User: The target is a tetratricopeptide repeat protein from a SAR202 cluster bacterium.

Target sequence: MGQFHLAIRDYDKALRLDPKFVLGYLIRGLALNELDQHMQAVENYDQAINLSPDFTHAFIGRALAHAALGNDAEAQQDTDRAVDLGRHREQMEARLAAITEQR

Starting binder sequence: SIGGNKKRYKRIEKKLKRIKRQFKDDPEMQEIVEVVIQSAKAEFEAVVGDVKKAAEVLEKYQILANILGAKAEAAAAR

Folding the sequences together gives this model.
């Protein structure tokens, strides 16, 4: 728990060293979602997508973060994009439903 | 040094491969970790002759490995 938060703080250092580190933004977004900081997670996924517009994992992550925030239209848009990039719709919808149930 | 950086790269690679195995029930996380492994290899190999640039690449990927490791340990505890 504490080591997870400390790893996220070190993360800002990595992004200052390389502001175009697409994987850096993706992984920070994943970590922020685990901490229920979903709006900050969306911001990191936004940056990953801006740098790599076909980065499927960032669309998946952003869909899940939006779903947790109650932003269902945005979650569906990102889900549609992830499906267009090769993800299975049924698996994505199951993940979204699980989050919606927990809101 | 070049040799010290190569040793550090191999330790990071080994850690990432272990992390991938820890996500045995999560194919998406396995894919994400594999992307990180391949990106680390490509970036490190591109700059291995520049000791300072290689060290910066290794620091970036060490941080990613630490975050992914914490996530894998949290998932295993569930």
């Amino acid at each position: 728990m504490g080591q997870f938060h400390l790893a996220i703080r070190d993360y800002d250092k990595a992004l200052r060293l390389d502001p175009k580190f697409v994987l850096g933004y993706l992984i920070r977004g994943l970590a922020l979602n685990e901490l229920d900081q979903h709006m900050q997670a969306v911001e990191n996924y936004d940056q990953a997508i801006n740098l790599s517009p076909d980065f499927t994992h960032a669309f998946i992550g952003r869909a899940l973060a939006h779903a947790a925030l109650g932003n269902d239209a945005e979650a569906q848009q990102d889900t549609d994009r992830a499906v267009d990039l090769g993800r299975h719709r049924e698996q994505m919808e199951a993940r979204l439903a699980a989050i919606t149930e927990q809101r | 040094s070049i040799g010290g950086n190569k040793k550090r790269y191999k330790r990071i690679e080994k850690k990432l491969k272990r992390i991938k195995r820890q996500f045995k029930d999560d194919p998406e996380m396995q894919e994400i970790v594999e992307v990180v492994i391949q990106s680390a290899k490509a970036e490190f190999e591109a700059v291995v002759g520049d000791v300072k640039k290689a060290a910066e690449v290794l620091e970036k990927y060490q941080i990613l490995a630490n975050i992914l490791g914490a996530k894998a340990e949290a998932a295993a505890a569930r």

All structures and effects here are computed rather than measured, with each effect reflecting how a structure prediction model scores the interface.

What happens with E to F at position 43 of the binder's second helix? E43 sits near the target's like-charged D18.

Advisor: The modelled interaction gets much weaker. F43 finds no steady partner, and binder V36 loses target L23. Removing the repulsion is evidently not enough, and the ring may fit poorly here.

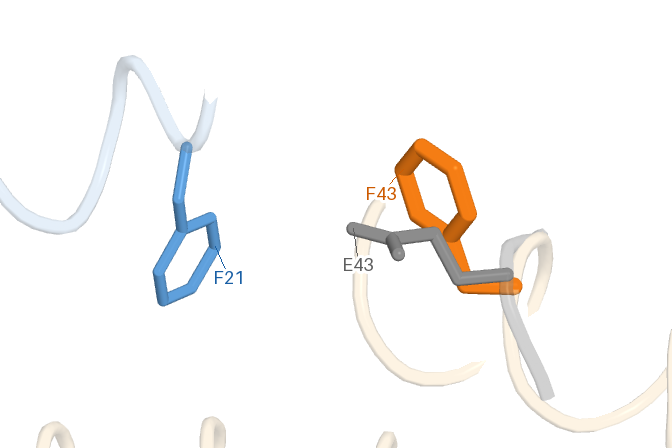
E to F at position 43 near target F21, with the old side chain gray, the new one orange and target residues blue. Each close-up shows one of several predicted models, with close polar atoms joined by dashes; some don't hold up in repeat predictions, and the text doesn't count them.

User: In the third helix, what about L to P at position 64, I to H at 67 and K to R at 71? L64 touches target Y11, F21, L23 and I27, I67 touches A7, Y11 and I27, and K71 forms a salt bridge with E34.

Advisor: Together they are predicted to be harmless but no improvement. P64 retains only Y11 and F21, H67 adds F4 and A31, and R71 keeps the bridge while reaching F4. Gains may offset losses.

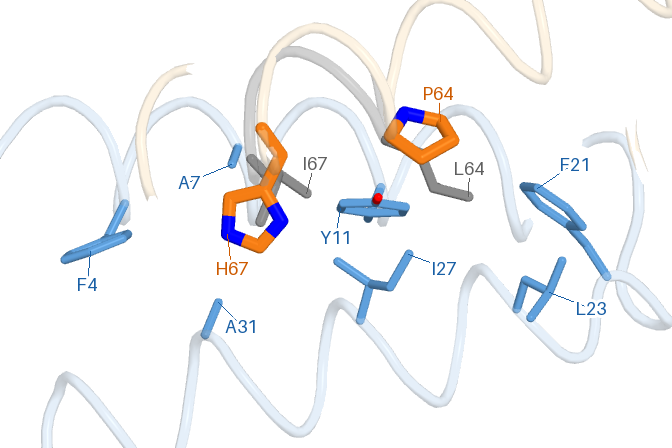
L to P at position 64 and I to H at 67, with target Y11, F21 and I27.

User: How about E to F at position 31, S to A at 39 and Y to I at 61? E31 touches target H57 and pairs with R87, S39 grazes L23, and Y61 rests against F21.

Advisor: This mutant is far inferior by the score. A39 still grazes L23, but F31 loses the salt bridge and I61 leaves F21. Either loss could be responsible.

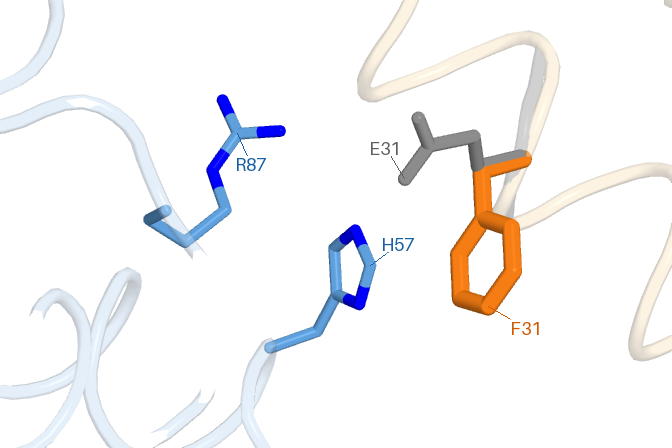
E to F at position 31, with target H57 and R87.

User: And K to I at position 71 alone, where K71 pairs with target E34?

Advisor: That is predicted to strengthen binding, and the mutant becomes the current lead. I71 nestles against target F4, L30 and A31. Covering this nonpolar patch probably outweighs an exposed salt bridge.

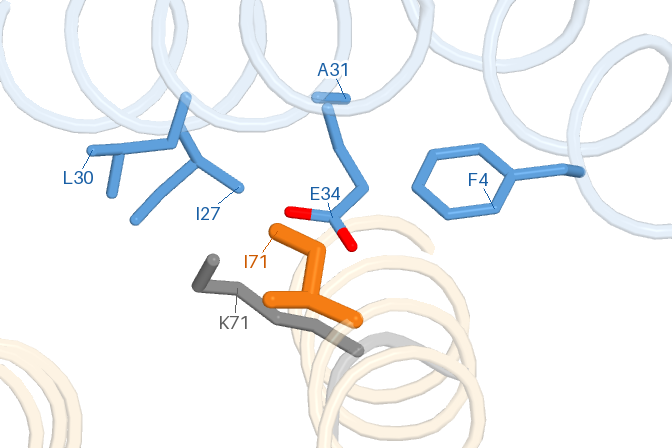
K to I at position 71, with target F4, L30, A31 and E34.

User: What about I to F at position 32 and V to I at 36? I32 touches target L26, L30 and H57, while V36 skims L23.

Advisor: By the model, this mutant is much less likely to bind. F32 adds target L23, I27 and F55, and I36 meets L23 and I27. However, binder V35 loses L23 and E28 loses its hydrogen bond to H57, so the extra bulk may displace the second helix.

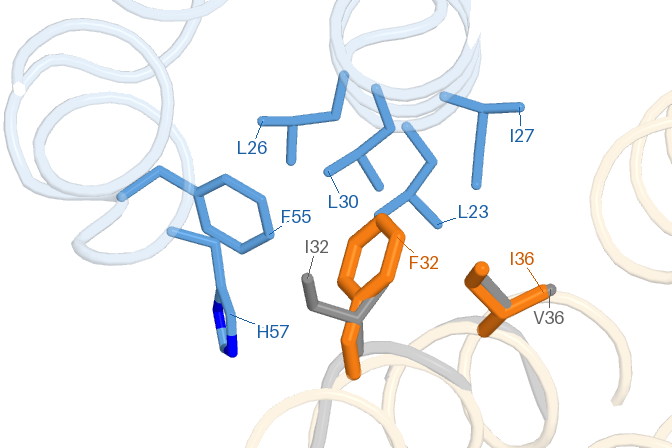
I to F at position 32 and V to I at 36, with target L23, I27 and F55.

User: What do K to Y at position 60 and I to N at 63 do? K60 touches target F21 and pairs with D18, and I63 lies along D10, Y11, K13 and A14.

Advisor: Predicted binding is about unchanged. Y60 touches A14 and hydrogen-bonds to the target backbone at G24, as N63 does at D10. These bonds may compensate for the lost salt bridges, including binder E59's with target K13.

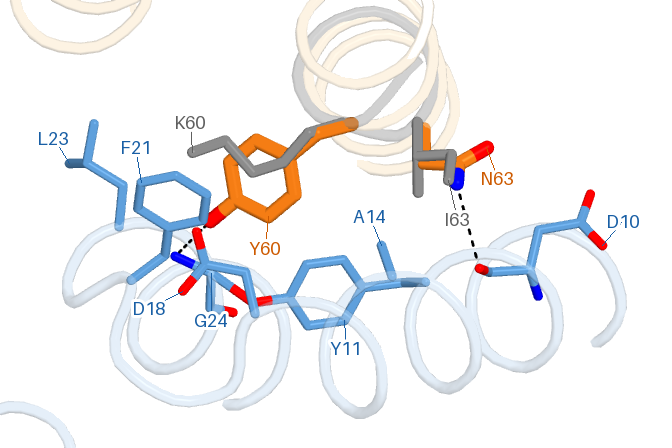
K to Y at position 60 and I to N at 63, with target D10, A14 and G24.

User: How about E to D at position 59, I to V at 67 and R to Y at 78? E59 pairs with target K13 and touches L17, I67 meets A7, Y11 and I27, and R78, beyond the helix, has no steady partner.

Advisor: The combination is predicted to be harmful. V67 keeps those partners and Y78 finds none, while the shorter D59 loses both K13 and L17. That loss may contribute, though it is not isolated.

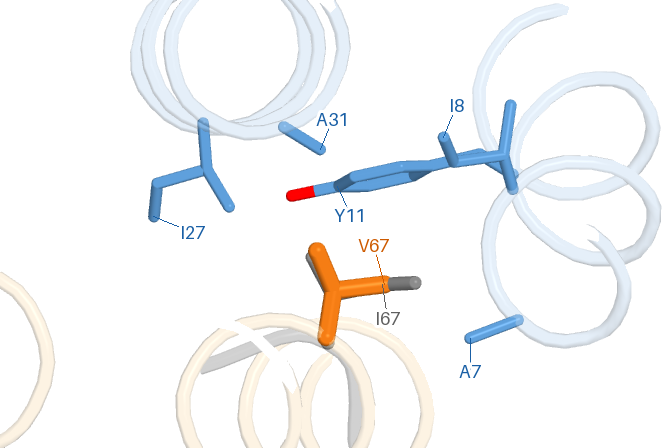
I to V at position 67, with target A7, Y11 and I27.

User: What about E to G at position 56, I to T at 67 and I to S at 71? E56 touches target L17, I67 meets A7, Y11 and I27, and I71 covers F4, L30 and A31.

Advisor: The score finds little difference. G56 leaves L17, T67 drops A7, and S71 keeps only F4 while gaining a hydrogen bond to E34. That bond may offset some lost nonpolar contact.

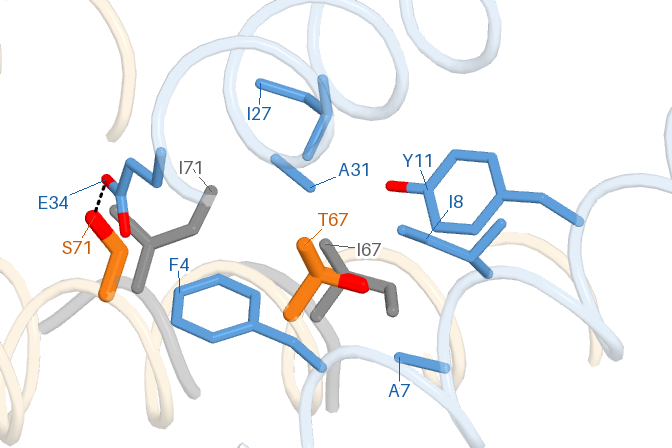
I to T at position 67 and I to S at 71, with target F4, Y11 and E34.

User: And Y to F at position 61, where Y61 rests against target F21?

Advisor: This substitution is predicted to be harmless, without a gain. F61 keeps the contact, suggesting that the hydroxyl is dispensable.

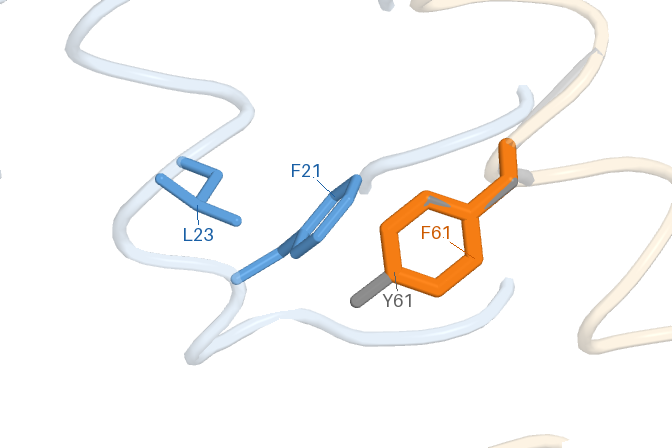
Y to F at position 61, with target F21 and L23.

User: What about Y to W at position 61 with A to G at 70? Y61 touches target F21, and A70 brushes F4.

Advisor: The modelled interaction holds steady. W61 touches both F21 and L23, and G70 still brushes F4. Position 61 seems to accept various aromatic rings.

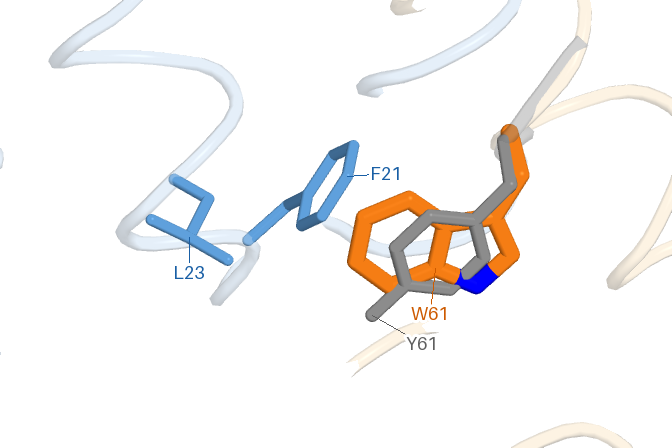
Y to W at position 61, with target F21 and L23.

User: How do M to I at position 29 and E to D at 56 fare? M29 touches target L30, and E56 touches L17.

Advisor: By the model, binding is about as likely as before. D56 keeps L17 while I29 loses L30, so that methionine contact appears to contribute little.

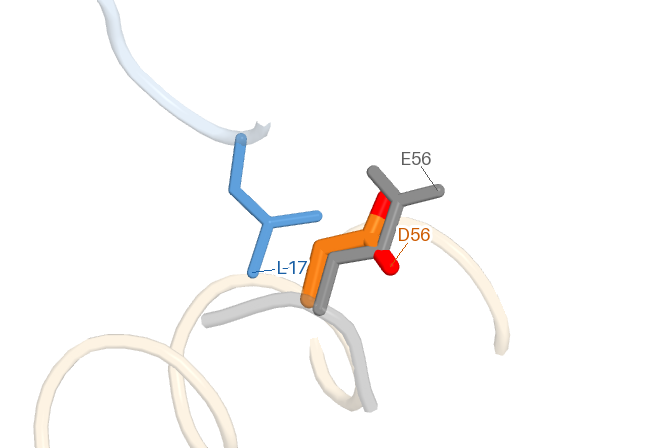
E to D at position 56, with target L17.

User: What about I to E at position 63 and I to T at 71? I63 lies along target D10, Y11, K13 and A14, and I71 covers F4, L30 and A31.

Advisor: They are predicted to weaken binding. E63 retains only Y11 and A14, T71 makes just glancing contacts, and binder E59 loses target K13. Since mutants with N63 or S71 are tolerated, polarity alone is an unlikely cause. A negative charge near target D10 may contribute.

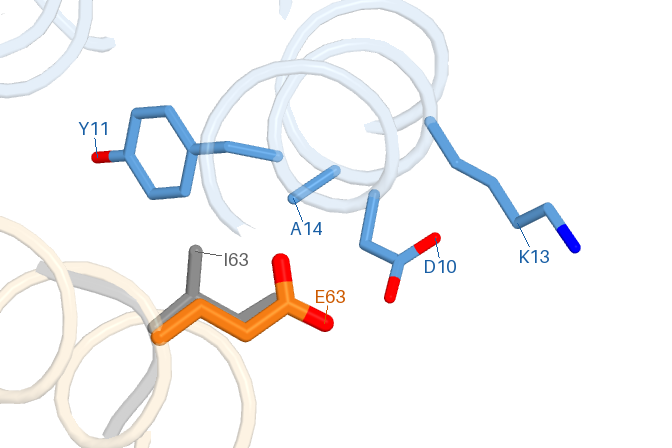
I to E at position 63, with target D10, Y11, K13 and A14.

User: And E to K at position 28, in the second helix? E28 hydrogen-bonds to target H57 and pairs with R87.

Advisor: The mutant is inferior by the score. K28 gives up both interactions and lies against target I60 and R95. A positive charge probably sits badly near these arginines.

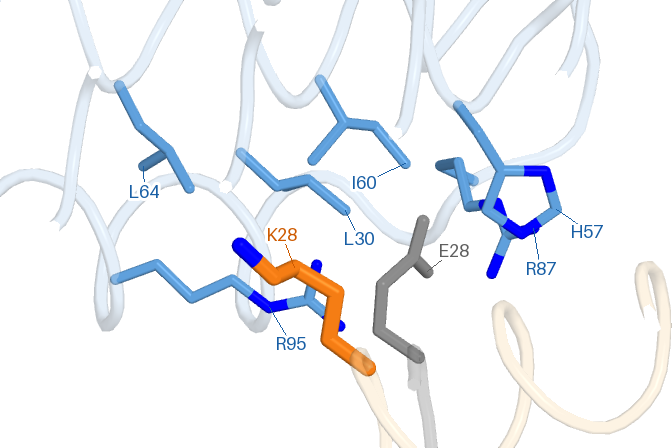
E to K at position 28, with target H57, I60, R87 and R95.

User: What about E to W at position 28, V to E at 35 and A to Q at 75? E28 engages target H57 and R87, V35 touches L23, and A75 has no steady partner.

Advisor: The modelled interaction gets stronger, making this the current lead. W28 spreads across target L30, H57, I60, G61, L64 and R95. Both W28 and E35 hydrogen-bond to H57, and Q75 grazes E34. The ring plausibly buries nonpolar surface while keeping a polar bond, but the credit cannot be divided.

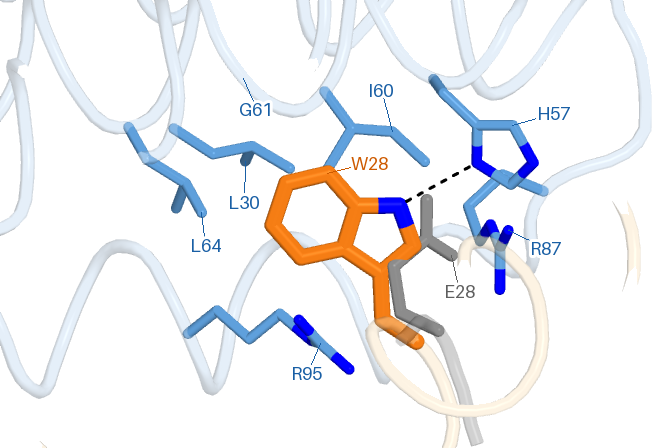
E to W at position 28, with target L30, H57, I60 and L64.

User: How about I to W at position 63, L to P at 64 and L to F at 68? I63 touches target D10, Y11 and A14, binder L64 meets F21, L23 and I27, and L68 touches I27.

Advisor: The model makes this mutant less likely to bind. W63 and F68 add bulk without new partners, P64 trades L23 for Y11, and binder E59's salt bridge with target K13 disappears. Proline can distort a helix, but an earlier mutant tolerates P64, so the cause is unclear.

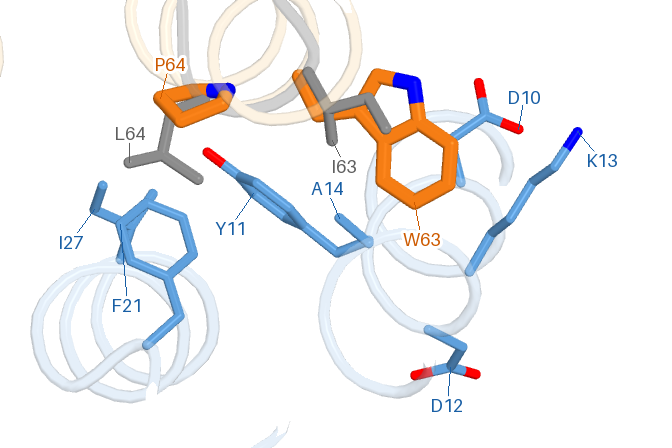
I to W at position 63 and L to P at 64, with target Y11, F21 and I27.

User: What about E to Q at position 43 and L to W at 64? E43 sits near target D18, and binder L64 touches F21, L23 and I27.

Advisor: The pair is predicted to be helpful and becomes the current lead. W64 reaches target Y11, A14, L15, F21, G24 and I27, while Q43 lightly touches D18 and F21. The ring probably fills this hollow better, and glutamine removes the repulsion while staying polar, unlike F43. Neither effect is isolated.

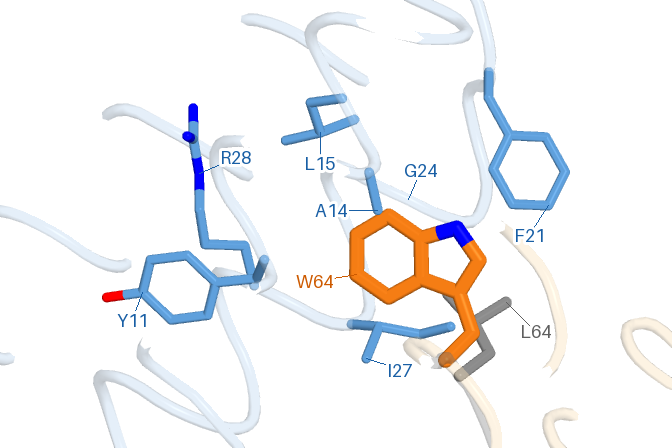
L to W at position 64, with target Y11, A14, L15, F21, G24 and I27.

User: Which design is best overall?

Advisor: That mutant, which carries W28, E35, Q43, W64, I71 and Q75. It is far superior to the start by the score, and its interface is confidently predicted.

Final binder sequence: SIGGNKKRYKRIEKKLKRIKRQFKDDPWMQEIVEEVIQSAKAQFEAVVGDVKKAAEVLEKYQIWANILGAIAEAQAAR

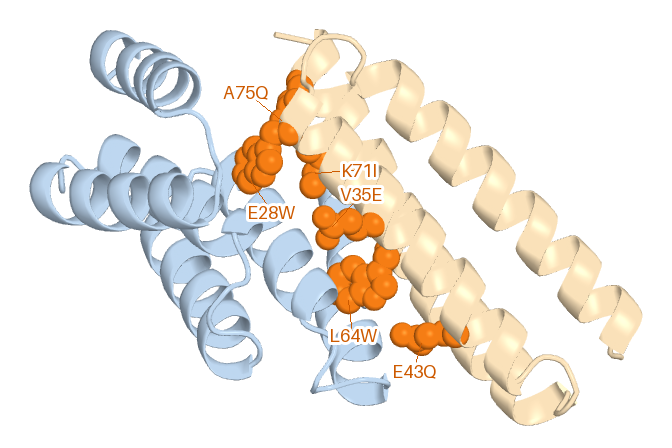
The whole final complex, with the target pale blue, the binder pale orange and side chains that differ from the start as orange spheres.

User: What does this target want from a binder?

Advisor: The predictions favor nonpolar contact from the second and third helices. Binder I71 covers target F4, L30 and A31, and is the only substitution predicted to help on its own. Tryptophan appears to suit binder position 28, beside target H57 and I60, and position 64, between target Y11, F21 and I27, though both come with other substitutions. Binder I32, I67 and an aromatic ring at 61 fill out this surface.

Around it, the favored design pairs binder E31, E59 and K60 with target R87, K13 and D18, respectively, places a hydrogen-bonding E35 beside target H57, and has a neutral, polar residue at 43.

The predictions disfavor F at binder position 43, K at 28, and extra bulk at 32 and 36 together. With less certainty, they also argue against F at 31, D at 59, I at 61, and E or W at 63, which appear only alongside other substitutions.